The target was the sterol carrier protein from Roseobacteraceae.

Target sequence: MTKPTLEEMTAEMRKRVGEDSGFGHTVKFNFGDDGVIFIDAKNVPHVVSNEDNDAETIVNIKFGDFCKISDGSKDPTEAFMAGRMTIDGNVDAGWKLGSIIGPDRA

Starting nanobody, numbered sequentially like the target: EVQLQASGGGFVQPGGSLRLSCAASGATFRIVASGWFRQAPGKEREFVSAIIKLSYITHYYADSVKGRFTISRDNSKNTVYLQMNSLRAEDTATYYCAWVIYDPDGKLLKYWGQGTQVTVSS

The predicted pose of the binder on its target:
Amino acid sequence: MTKPTLEEMTAEMRKRVGEDSGFGHTVKFNFGDDGVIFIDAKNVPHVVSNEDNDAETIVNIKFGDFCKISDGSKDPTEAFMAGRMTIDGNVDAGWKLGSIIGPDRA
Amino acid sequence: EVQLQASGGGFVQPGGSLRLSCAASGATFRIVASGWFRQAPGKEREFVSAIIKLSYITHYYADSVKGRFTISRDNSKNTVYLQMNSLRAEDTATYYCAWVIYDPDGKLLKYWGQGTQVTVSS
Repeated sequence: MTKPTLEEMTAEMRKRVGEDSGFGHTVKFNFGDDGVIFIDAKNVPHVVSNEDNDAETIVNIKFGDFCKISDGSKDPTEAFMAGRMTIDGNVDAGWKLGSIIGPDRA
Repeated sequence: EVQLQASGGGFVQPGGSLRLSCAASGATFRIVASGWFRQAPGKEREFVSAIIKLSYITHYYADSVKGRFTISRDNSKNTVYLQMNSLRAEDTATYYCAWVIYDPDGKLLKYWGQGTQVTVSS
């Protein structure tokens, strides 16, 4: 399967997050030079965009690793323990977001 | 400074069991994760198991070890354990413990222990 673009992955995250997940936080995935995915799940309807806004929580990870975690081929726990994924700010919120946007989540 | 001491490795026959320990010593810190990786000669280091301690405690296992390995933690001793049952030749590796510690500002600090050798003879 071809690697998704940032735009394609952003559309997928918008689909998984939905309009009202109950999450209650803002999170930004920071891919460095590859851009960002910003999620405002504090307000309803939720917003998912590529704008580099401030967020309560920042998850730092390479875009390629994010995509592999998103499709289930890489374990986010492994990335976190290895230091390839870090969470700045509200660590609990950043971790909980994985249950909302993960490949096997409702 | 946090230091990790891993122990419990050894030589075991296929089907046997070993229990690895990894004790942390040093400054007071908030521990958010403890776990194990392993590396066989000529292979990339691979994830084995972890305990994530955030809002609640969750246990994680690599598919290759599910049902055979059990991770646990003794908070009073700052020690994480890996119980390895039904060992196979492919479990032969150097096992490394890792701890993830966050300071109050959310800065990630990661520590690796020295490896402990597990050899499963066929």

All structures and changes in binding described here were computed, not measured.

The first step was Tyr102Gln, in the binder's CDR3, where the tyrosine lay against target Val91. The variant scored above the starting design and became the incumbent. The glutamine only grazed target Gly89 and Val91, but in CDR2, Tyr56 reached target Trp95 and Ser55 gained a hydrogen bond to the backbone of target Asp92. Removing the ring may have let the binder settle differently.

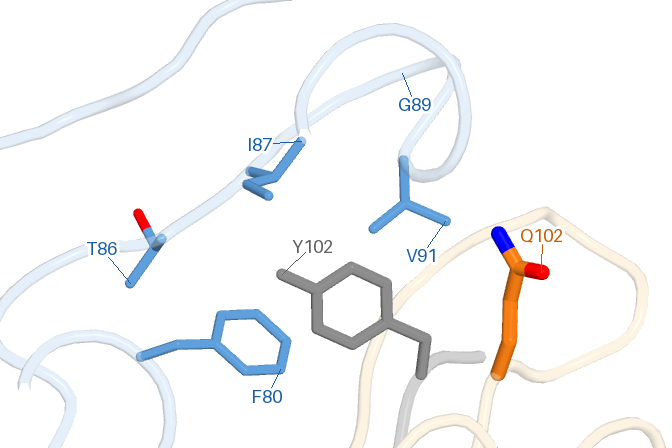
Tyr102Gln near target Phe80, Gly89 and Val91, with the old side chain in gray, the new one in orange and target residues in blue. Only one of the repeated predictions is pictured each time, with dashes for its possible hydrogen bonds; the text counts only contacts that most of the models share.

Next, Val100Asp put a charge on a CDR3 residue that touched target Phe80. The ranking was essentially unchanged, and valine stayed. Aspartate still met Phe80, and binder Lys110 gained a hydrogen bond to that residue's backbone, perhaps offsetting contacts lost by binder Val32, Ser55 and Tyr56.

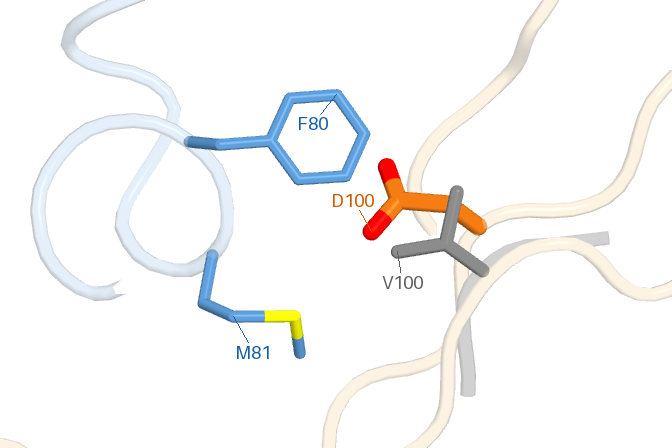
Val100Asp beside target Phe80 and Met81.

Leu54Val shortened a CDR2 side chain that rested on target Val91 and Trp95. It scored level with the incumbent and was not kept. Valine exchanged the Val91 contact for one with target Asp92 but still reached Trp95, suggesting that a smaller hydrophobic group could serve here.

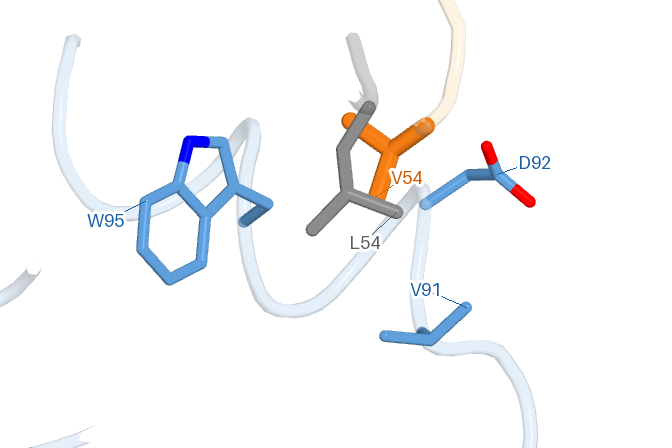
Leu54Val with target Val91, Asp92 and Trp95.

In CDR3, Leu108Thr replaced a leucine nestled against target Phe80 and Val91. The modelled interface improved, and the substitution was carried forward. Threonine lay against target Ile87 and hydrogen-bonded to its backbone, while its own backbone bonded to target Asp88. Those residues belong to a strand, whose exposed polar groups probably suited a short side chain bearing a hydroxyl.

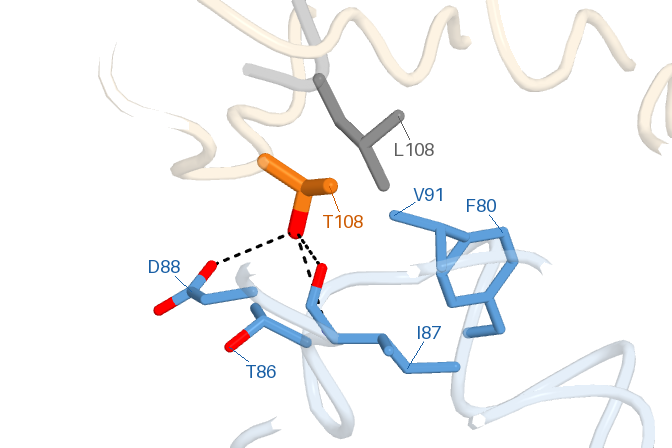
Leu108Thr among target Phe80, Ile87, Asp88 and Val91.

The following step combined Ala33Gly/Lys110Pro. The CDR1 alanine had touched target Met81, and the CDR3 lysine had lain along target Ala82 and Gly83. The pair was superior by the score, and both joined the incumbent. Gly33 hardly reached Met81 and Pro110 retained only Gly83, but binder Ile52 regained an earlier contact with target Phe80 and framework Trp112 met Ala82. Trimming the side chains may have allowed a closer fit to the target helix, although neither change was tested alone.

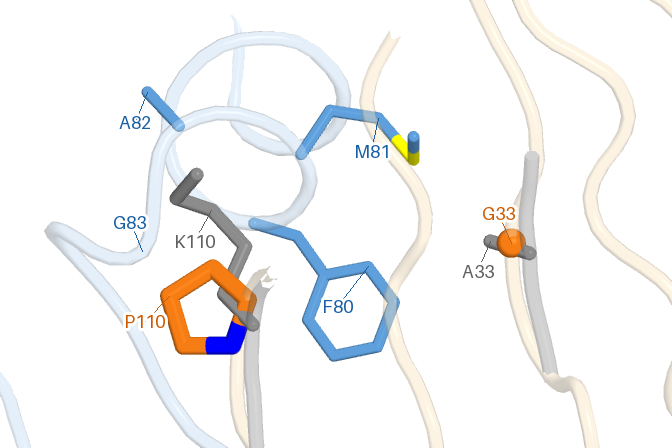
Ala33Gly/Lys110Pro with target Phe80, Met81, Ala82 and Gly83.

Leu54Ile/Thr58Glu altered CDR2, where the leucine now touched target Val91, Asp92 and Trp95 and the threonine had no stable partner. The score did not separate this variant from the incumbent, which stood. Isoleucine kept Asp92 and Trp95, much as valine had, and glutamate formed a hydrogen bond to Trp95 with no evident net benefit.

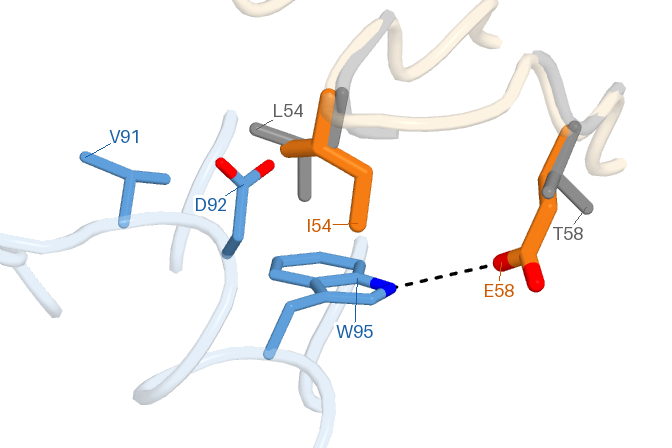
Leu54Ile/Thr58Glu near target Val91, Asp92 and Trp95.

Leu54Gly/Ala98Gly removed that same leucine side chain, along with a methyl group at the base of CDR3 that skimmed target Met81. The variant ranked far lower and was discarded. Gly54 merely brushed target Asp92, Gly98 remained marginal to Met81, and framework Tyr60 lost its contact with target Trp95. Uncovering the tryptophan was a plausible cause, though either glycine could also have loosened its loop.

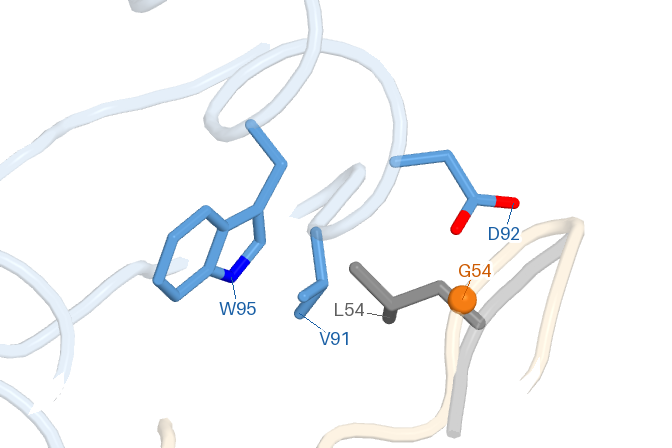
Leu54Gly beside target Val91, Asp92 and Trp95.

Then came Ile52Trp/Pro110Met. The CDR2 isoleucine sat among target Thr77, Phe80, Met81 and Trp95, while the proline touched target Gly83. This design scored far below the incumbent and was dropped. No reliable binding arrangement emerged, so new contacts could not be assigned. Tryptophan may have been too large for so enclosed a site, but the methionine could have contributed.

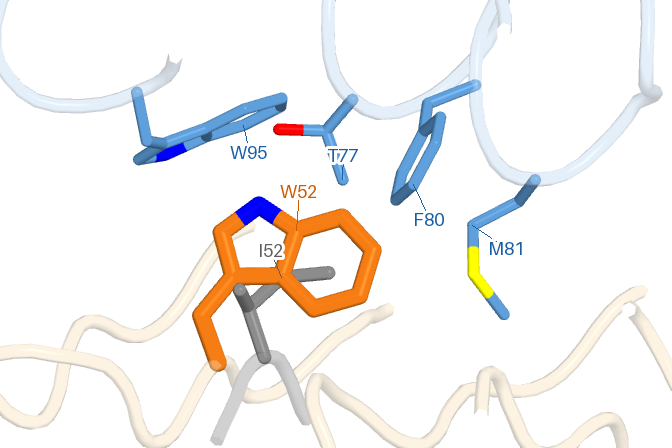
Ile52Trp with target Thr77, Phe80, Met81 and Trp95.

Arg30His/Ala98Trp changed a CDR1 arginine that formed a salt bridge with target Asp92, together with the alanine at the fringe of target Met81. The modelled interface deteriorated sharply, and neither substitution was retained. Histidine found no lasting partner. Tryptophan pressed against Met81 and hydrogen-bonded to its backbone, but binder Trp112 lost target Ala82. The missing charge pair, crowding by the new ring, or both could have been responsible.

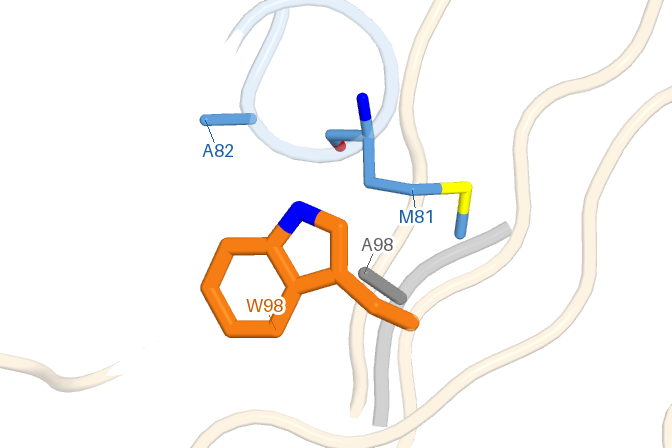
Ala98Trp next to target Met81 and Ala82.

Thr58Glu was then tried alone, again replacing a threonine with no persistent target contact. The result was a virtual tie, so threonine remained. The hydrogen bond to target Trp95 reappeared, but its value may have been cancelled by the cost of drawing a carboxylate away from water.

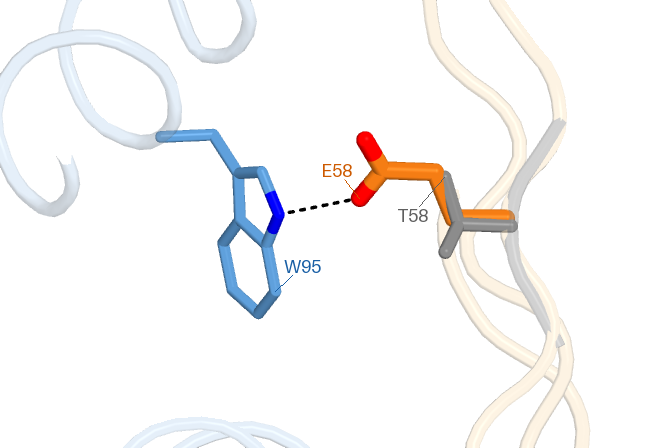
Thr58Glu beside target Trp95.

Gly33Ile introduced a branched side chain where the binder's glycine scarcely touched target Met81. By the score it was greatly inferior, and glycine was kept. Isoleucine contacted target Phe80 and Met81, but binder Ile52 lost Phe80 and Tyr60 lost target Trp95. The added bulk probably acted as a wedge, gaining local contact at its neighbors' expense.

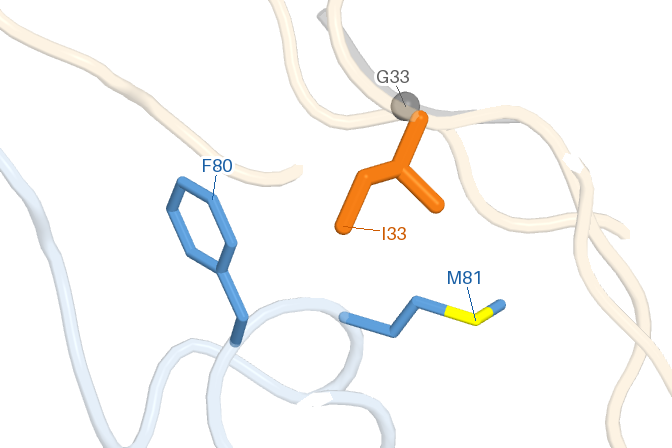
Gly33Ile against target Phe80 and Met81.

At CDR3 position 106, Gly106Tyr replaced a residue joined to target Gly89 by a hydrogen bond between backbones. The ranking held steady, as did the incumbent. Tyrosine preserved the bond and added contact with Gly89, suggesting that the main chain mattered more than the side chain here.

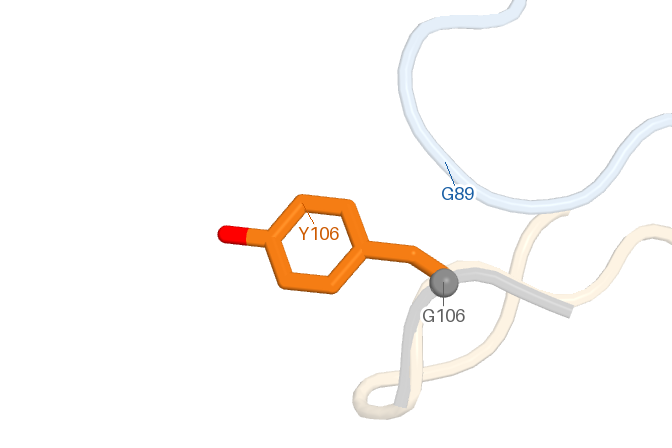
Gly106Tyr with target Gly89.

Ser55Val removed the hydroxyl from a CDR2 residue that hydrogen-bonded to target Asp92 through both side chain and backbone. It scored about the same and was not adopted. Valine maintained the backbone bond and rested against Asp92, so the hydroxyl appeared replaceable.

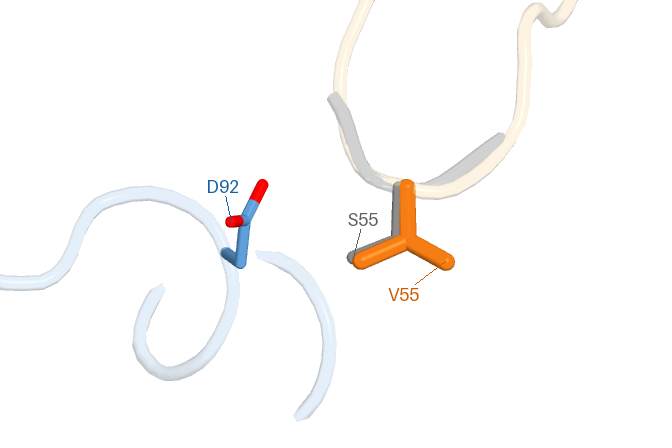
Ser55Val beside target Asp92.

Ile52Leu/Gln102Ile reshaped the binder residue lying among target Thr77, Phe80, Met81 and Trp95, and replaced a glutamine that by now hydrogen-bonded to the backbone of target Gly89. The pair ranked lower and was set aside. Leucine kept the same partners, whereas Ile102 gave up the hydrogen bond and leaned on target Val91. Binder Leu54 lost target Val91 and Asp92, and Tyr60 lost Trp95. Either the lost polar bond or the altered branching at 52 might have unsettled the fit.

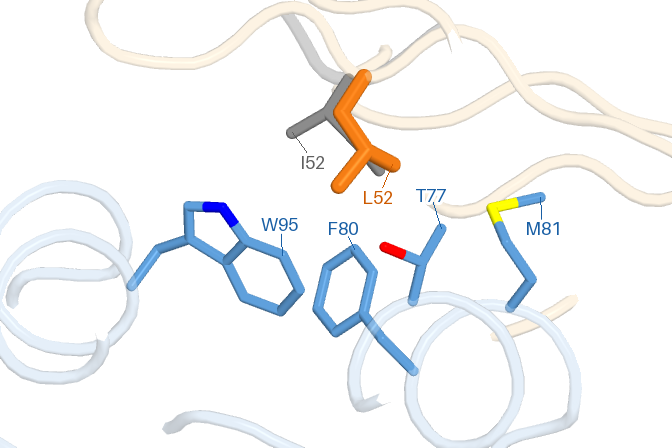
Ile52Leu among target Thr77, Phe80, Met81 and Trp95.

Ser55Gly/Thr108Gly stripped the side chains from the serine bonded to target Asp92 and the threonine engaging target Ile87 and Asp88. The variant scored below the incumbent, which was retained. Gly55 lost its hydrogen bonds and barely reached Asp92. Gly108 still bonded to Ile87 and Asp88 through its backbone but no longer packed against Ile87, and binder Tyr60 again lost target Trp95. Reduced contact and greater flexibility were likely costs, though they could not be apportioned between the two sites.

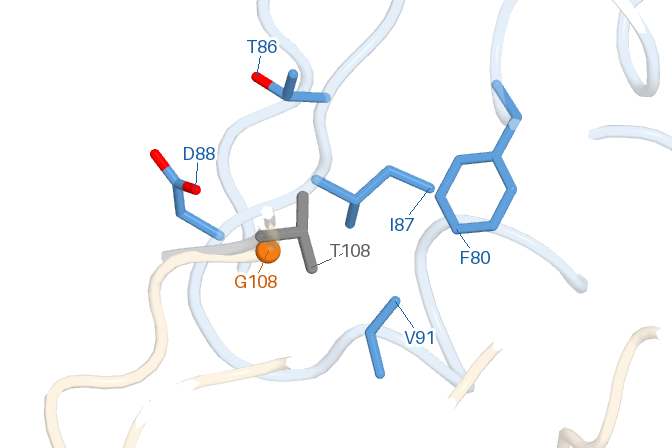
Thr108Gly near target Phe80, Ile87, Asp88 and Val91.

Phe29Ser replaced a CDR1 ring that made no sustained contact with the target. The score showed no real difference, and phenylalanine stayed. Serine found no partner either, consistent with a position outside the interface.

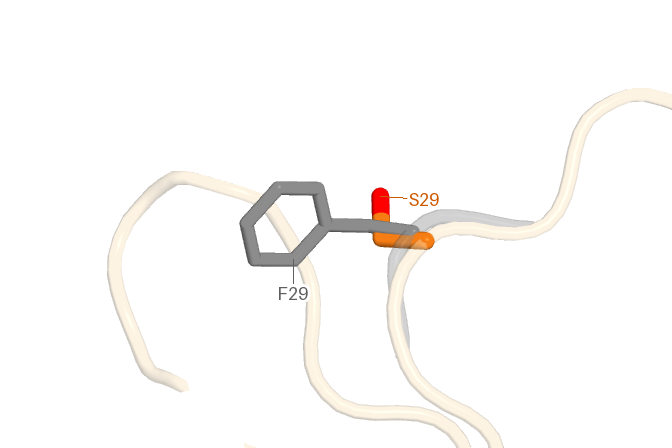
Phe29Ser, with no target residue close enough to be drawn.

The best design overall carried Ala33Gly/Tyr102Gln/Leu108Thr/Lys110Pro. It ranked far higher than the starting nanobody, and its interface was predicted with confidence.

Final sequence: EVQLQASGGGFVQPGGSLRLSCAASGATFRIVGSGWFRQAPGKEREFVSAIIKLSYITHYYADSVKGRFTISRDNSKNTVYLQMNSLRAEDTATYYCAWVIQDPDGKTLPYWGQGTQVTVSS

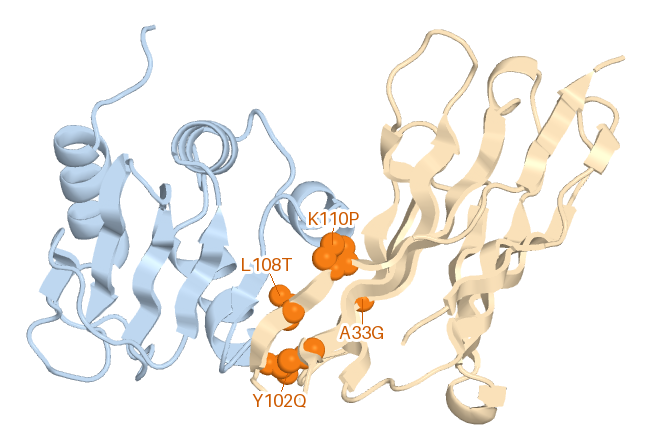
The final complex, with the target in pale blue, the binder in pale orange and side chains that differ from the start as orange spheres.

The predictions favored a close hydrophobic fit over target Thr77, Phe80, Met81, Ala82 and Trp95, supplied by binder Val32, Phe37, Ala50, Ile52, Leu54, Tyr60, Val100 and Trp112. Isoleucine was the best-supported choice at 52, while leucine, valine and isoleucine all served at 54. Contact between Tyr60 and target Trp95 disappeared in several lower-ranked variants and appeared worth preserving. Binder position 33 favored a very small residue, with glycine there and proline at 110 succeeding as a pair.

Around this core, the predictions favored polar contacts: threonine at binder position 108 against target Ile87 and Asp88, glutamine at 102 and the backbone of 106 against target Gly89, and Arg30 and the backbone of 55 against target Asp92. The side chains at binder positions 29, 55, 58, 100 and 106 tolerated the single replacements tried. The clearest thing to avoid was bulk at 33. Tryptophan at 52 or 98, loss of Arg30, and glycine at 54, 55, 98 or 108 were also suspect, although each was tested only alongside another substitution.